Our target was a DUF7788 domain-containing protein from Prunus, possibly a single domain of it. The site was a mostly helical surface, with hydrophobic side chains bordered by charged ones.

The target's sequence was: MVEDGYSKQGKFKNWLAVCDVNPRFMDDEVFLEVSIALGLLLSELSEEPWKGKVIQFSREAQLHSIQGGDDLRYKYEFVRRMSRGVDLDFEKLFDLILQVAVNENLKPDQMIKKVLVLSNPDFDSASVAQTSWEIDYQAIQSKYKEKGYGDVVPHMVFWTLSTYNPEKPVAPRTQPGVSILNGFSNNLLKLFLDNEGEIGPDHLMELAISDERYQTLTVVD

The starting design was this 64-residue minibinder: SMKESYKRLFQYMQVAFEVKYGEPNKEGDALYDRLDASDDPEEQADLLVKASGALFNGMLEKNQ

Predicted complex (target, then binder):
């Protein structure tokens, strides 16, 4: 029995993806394909009990065990066929993760550290909640603390996949418990993978500064 | 390793193209072979960027 895949799990070992597979928002661009591909990649790099798992983007926040084994096409089709929602209940998402941890009696280092939400709706549009995120997050923290997981509440990375829009700011928003990314480019994807998902304002500043439209004339060689 | 993650991501993107359009993205297949052969991390990252562009351009051609 070969152990090669196990040594490759880096910091992505504690990531869980929420995939928006609604073709209405993404069908004429690579965004749907990227969303599914990243979700599948993270599910393969995660450790048990999260390995092979993805969450559908819907109010019900269902956890799916990806079917297909070594058949990449079957696995892609499985995720692509998941139920399609237009919003997400953030509290139910975190309740689902907490329920798994409690039911499996997980140690803190087995908890999901990052939840990647790949979505066309932006953060403010994706939630059914009538309350602000700060109120929702405090409720989430209280539930986790009550069950003994107060020090390991997952951090949400919310990535709105969209083309560049000059009227919509690209700059990340930082709030307790969530990092918000807007937009998509090949360079942003590379930066995400190279930093194992740890993208902050300084990384996005470097991307903006490297745009040739904003640089003085410099010969690169 | 970052190379293995890049390769796997690219494999799923190629599968996505074939599912959507019923045929392979030939430029994408050629870029995968170059990525698989590369031992240079800078080249690997550049090839991932090119592969994403090839998928995007292939989709534009199919949508017209």
């Amino acid at each position: 029995m070969v152990e090669d895949g196990y040594s490759k799990q880096g910091k992505f070992k504690n990531w869980l993806a929420v995939c928006d597979v609604n073709p209405r928002f993404m069908d004429d661009e690579v965004f749907l394909e990227v969303s599914i591909a990243l979700g599948l990649l993270l599910s393969e790099l995660s450790e048990e009990p999260w390995k092979g798992k993805v969450i559908q983007f819907s109010r019900e926040a269902q956890l799916h065990s990806i079917q297909g084994g070594d058949d990449l096409r079957y696995k892609y089709e499985f995720v692509r066929r998941m139920s399609r929602g237009v919003d997400l209940d953030f509290e139910k998402l975190f309740d689902l993760i907490l329920q798994v941890a409690v039911n499996e009696n997980l140690k803190p280092d087995q908890m999901i550290k990052k939840v990647l939400v790949l979505s066309n709706p932006d953060f403010d549009s994706a939630s059914v909640a009538q309350t602000s995120w700060e109120i929702d997050y405090q409720a989430i923290q209280s539930k986790y603390k009550e069950k003994g997981y107060g020090d390991v509440v997952p951090h949400m990375v919310f990535w709105t996949l969209s083309t560049y829009n000059p009227e919509k700011p690209v700059a990340p928003r930082t709030q307790p418990g969530v990092s918000i990314l807007n937009g998509f480019s090949n360079n942003l994807l590379k930066l995400f993978l190279d930093n194992e998902g740890e993208i902050g304002p300084d990384h996005l500043m470097e991307l903006a500064i490297s745009d040739e439209r904003y640089q003085t004339l410099t010969v690169v060689d | 390793s970052m190379k293995e993650s890049y390769k796997r991501l690219f494999q799923y993107m190629q599968v996505a193209f074939e599912v959507k359009y019923g045929e392979p993205n030939k430029e994408g297949d050629a870029l995968y072979d170059r990525l698989d052969a590369s031992d240079d991390p800078e080249e690997q990252a550049d090839l991932l960027v090119k592969a994403s562009g090839a998928l995007f351009n292939g989709m534009l051609e199919k949508n017209q």

Nothing here rests on binding measurements; every structure and every effect was predicted.

From the binder's first helix, R8, L9 and Y12 met the target's A37 to E44 stretch, V15, A16 and V19 lay against target Y76, and M2 and Y6 reached target L193. Its third helix touched target V30, E33, N186 and K190. Each candidate was made from, and compared with, the best design so far, which we will call the template.

We began with A16L, which ranked far lower than the start. The binder's alanine had rested against target E33 and Y76, and with leucine there was no reliable placement of the binder. That suggested room for a methyl group and little more.

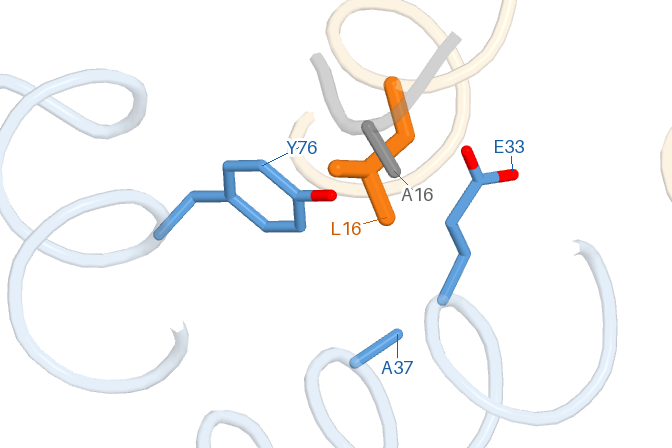
The A16L edit beside target E33, A37 and Y76, with the old side chain gray, the new one orange and target residues blue. Here and below, any dashes link polar atoms that lie close in one sampled model; the text counts only contacts that most of the models share.

Next door, V15W was computed to be strongly unfavorable. Valine had fitted against target R73 and Y76, whereas the tryptophan candidate gave no trustworthy complex. The indole ring was probably too bulky for that spot.

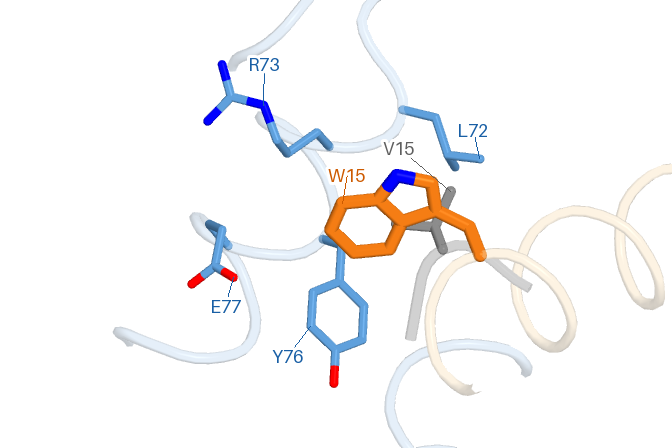
V15W with target L72, R73, Y76 and E77.

Y12E, a turn earlier on the helix, was expected to hurt badly. Tyrosine had lain against target A37, L40, E44 and L72 while hydrogen bonding to E44 and K75. With glutamate, the binding arrangement became uncertain, plausibly because a negative charge now faced leucines and an acid.

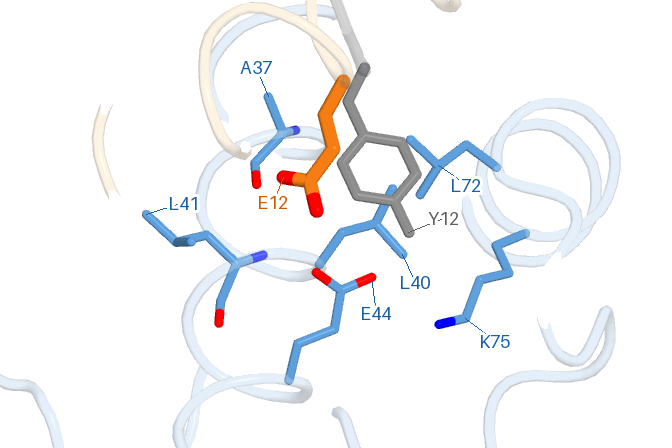
Y12E among target A37, L40, E44, L72 and K75.

V15E ranked far below the template. The glutamate formed a salt bridge with target R73 but gave up valine's contact with target Y76, and binder R8 lost target L41. New contacts from binder K20 to target E29 and binder F56 to target F31 did not compensate. Nonpolar packing seemed to matter more here than a charge pair.

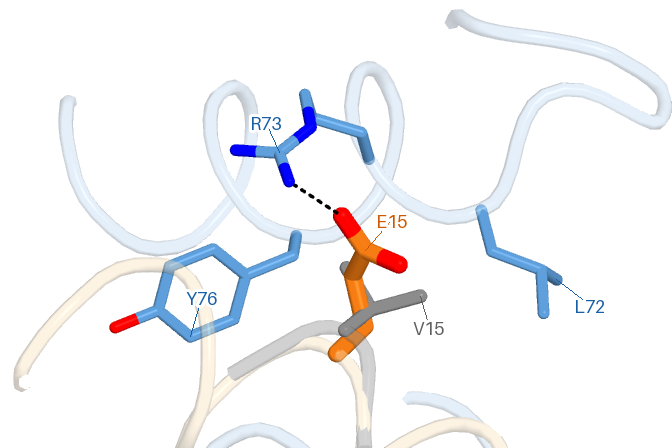
V15E next to target L72, R73 and Y76.

The pair V19I/L48I left the ranking essentially unchanged and was not kept. Isoleucine 19 touched target R73, Y76 and E77, just as valine had. On the third helix, position 48 went from grazing target L193 to resting on target K190, while binder M13 picked up target V34 and A37. These added contacts brought no evident benefit.

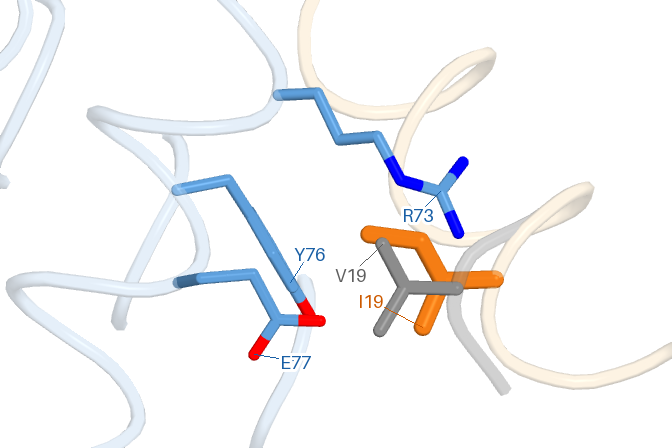
V19I with target R73, Y76 and E77.

L55A, on the third helix, was computed to be about neutral, so the template stayed. Neither side chain held a lasting contact with the target, which fitted that result, although binder M2 gained target D194 and binder M13 gained target E33 and A37.

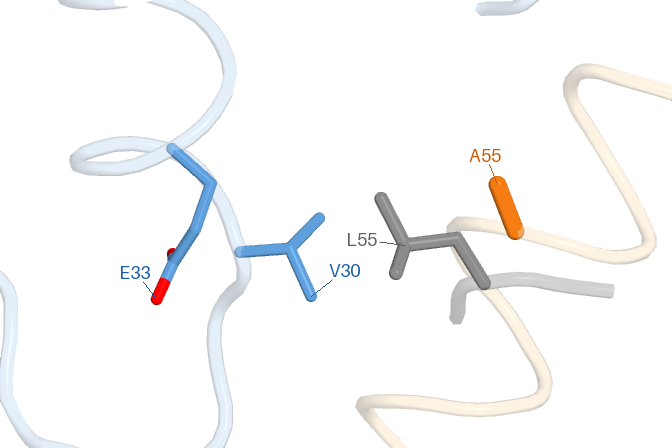
L55A shown with target V30 and E33.

Then came F10V/L55F, which ranked higher and became the template. Neither position engaged the target steadily, before or after. Elsewhere, binder S52 gained a hydrogen bond to target N186, and binder M2 and L48 settled against target D194 and K190, respectively. The edits may have adjusted how the binder's helices sat together, but their own contacts did not explain the gain, and neither could be credited alone.

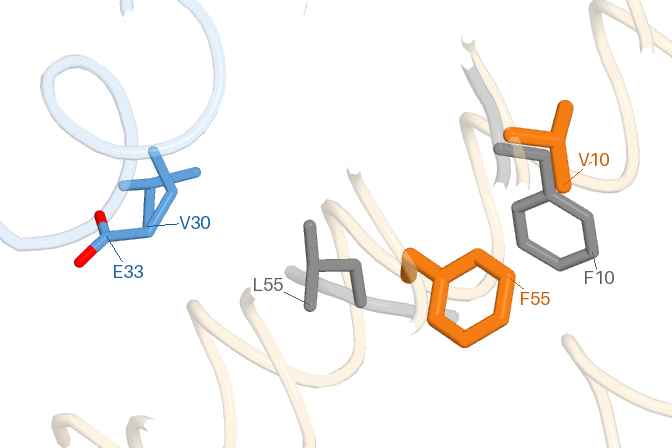
The F10V/L55F edits, with target V30 and E33.

On that background, R8Y/Y12Q was expected to hurt severely. Tyrosine 8 kept arginine's packing partners and added target L40, but lost the salt bridge to target E44. Glutamine 12 retained only target A37 and L40, without the hydrogen bonds to E44 and K75, and binder M2 lost target D194. Stripping two polar partners from target E44 was a likely cause, though the edits were not separated.

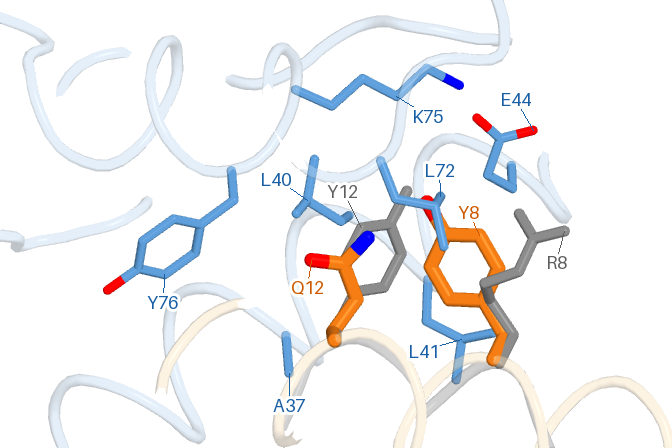
R8Y/Y12Q amid target L40, L41, E44, L72 and K75.

Y12E/V19W ranked far lower. The template's Y12 had bridged target E44 and K75, and its V19 had touched target R73 and Y76; the candidate could not be positioned with confidence. Since Y12E alone had already done the same, we learned little about tryptophan at 19.

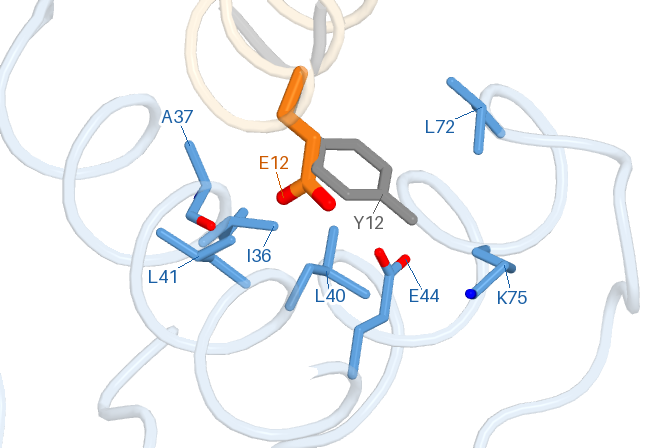
Y12E, laid onto the template's pose, with target A37, L40, E44, L72 and K75.

R8K was computed to be unfavorable. Lysine preserved the salt bridge to target E44 and the contact with L41, and it avoided arginine's closeness to the positive target K75. Yet it no longer reached target L72. Arginine's longer reach and flat guanidinium group apparently offered something beyond charge.

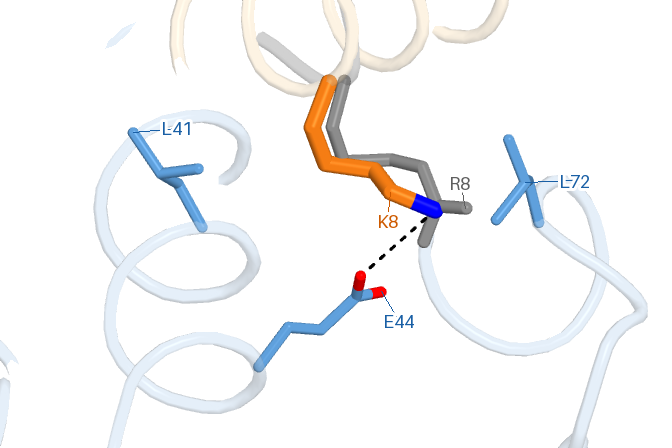
R8K beside target L41, E44 and L72.

The combination R8K/E18L fell far lower in the ranking than the template. Lysine again lost target L72. Binder E18, also on the first helix, had only brushed target R73, and leucine found no stable partner. Losing an acid near that arginine may have added to the cost, but the contacts did not account for so large a drop.

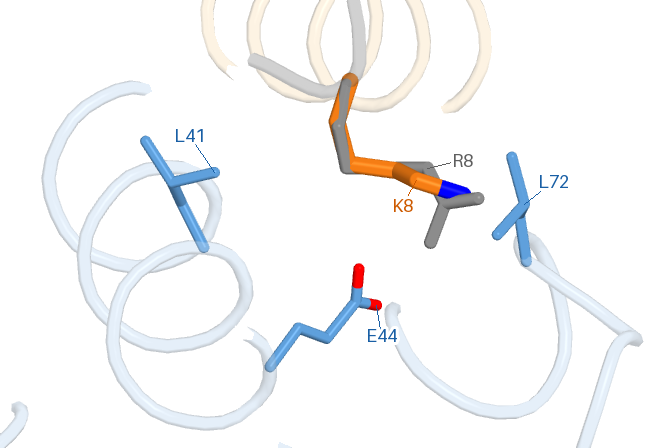
The R8K edit of R8K/E18L, with target L41, E44 and L72.

For Y12Q/N63D, the computed effect was very unfavorable. Glutamine touched target L40 and L72 but made neither of tyrosine's hydrogen bonds. Near the binder's C-terminus, N63 had skimmed target E29 and V30, while aspartate made no persistent contact. Binder K20 also lost its salt bridge to target E33, and binder M2 and L9 lost target D194 and L38. Earlier results pointed toward position 12, though an acid near target E29 could have contributed.

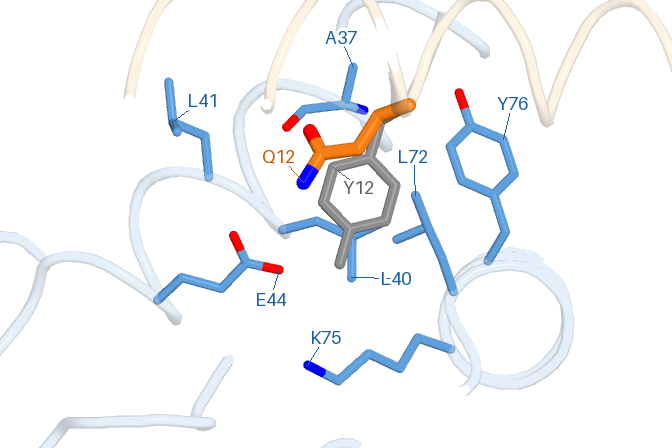
Y12Q among target A37, L40, E44, L72 and K75.

F56W, on the third helix, ranked level with the template and was not carried forward. Both rings touched target V30 and F184; tryptophan traded target F31 for E33 and V34, and binder S52 added packing against target N186. This patch seemed to accept either aromatic.

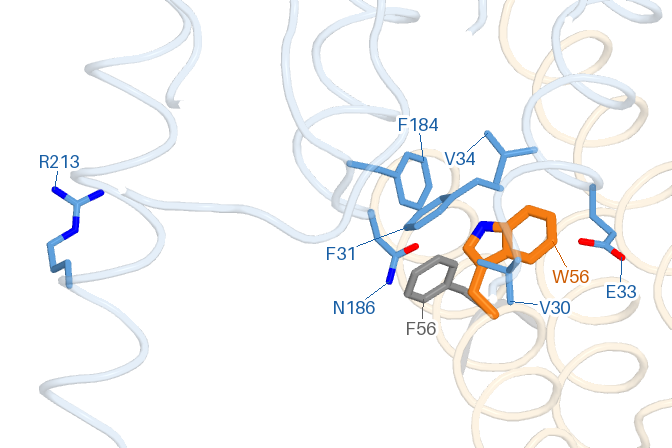
F56W with target V30, F31, E33, V34 and F184.

L48F was expected to help, and this candidate became the template. Leucine had rested only on target K190, whereas phenylalanine spread across L189, K190 and L193. The broader ring probably covered the two leucines and the lysine's hydrocarbon stem more fully. Meanwhile, binder M2 gained target K11 and binder V15 lost target L72.

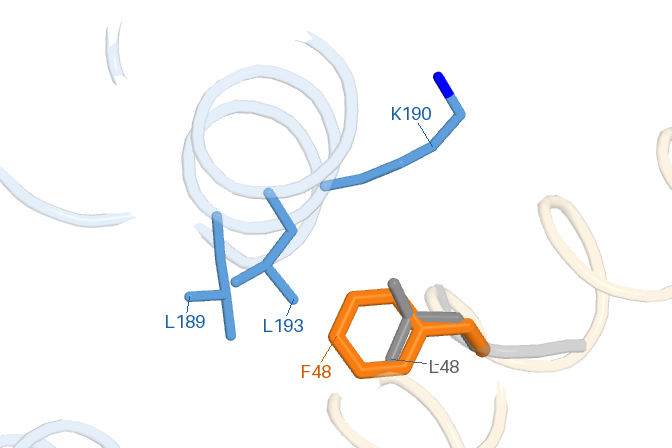
L48F beside target L189, K190 and L193.

Y12F/V15K ranked far lower than that template, with no dependable bound arrangement. Phenylalanine lacked the hydroxyl for Y12's hydrogen bonds to target E44 and K75, and lysine put a positive charge where valine had met target R73 and Y76. Either edit, or both, could have been responsible.

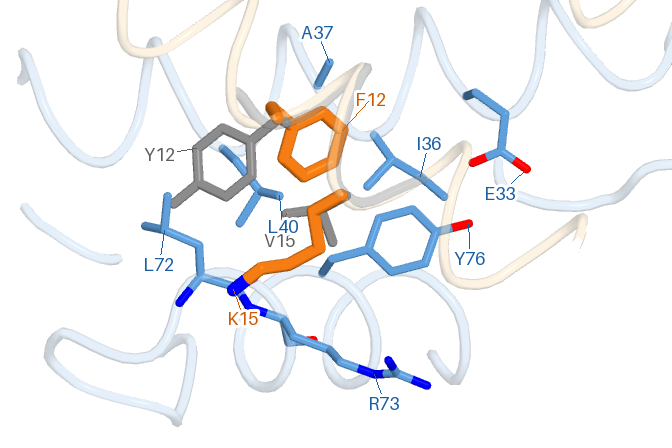
Y12F/V15K, laid onto the template's pose, with target A37, L40, L72, R73 and Y76.

The best design overall was therefore F10V/L48F/L55F, which ranked far higher than the start and had a confidently predicted interface.

Its sequence was: SMKESYKRLVQYMQVAFEVKYGEPNKEGDALYDRLDASDDPEEQADLFVKASGAFFNGMLEKNQ

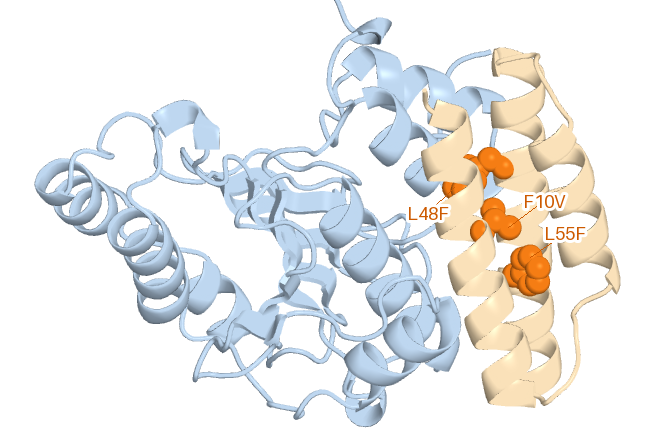
The whole final complex, with the target pale blue, the binder pale orange and the F10V/L48F/L55F side chains as orange spheres.

So what did this target want? On the binder's first helix, the predictions favored tyrosine at 12, combining packing with hydrogen bonds to target E44 and K75, and arginine at 8, reaching both target E44 and L72. Against target Y76 they favored compact nonpolar residues, valine at 15 and alanine at 16. On the third helix, they favored phenylalanine at 48 over target L189, K190 and L193, and accepted phenylalanine or tryptophan at 56. Valine at 10 and phenylalanine at 55 were favored as a pair, without steady target contact.

The predictions argued against bulk at binder positions 15 and 16, against acids at 12 and 15, and against shortening arginine 8 to lysine. Every candidate that replaced the binder's Y12 ranked far lower, and a salt bridge, whether kept or gained, did not appear to make up for lost packing.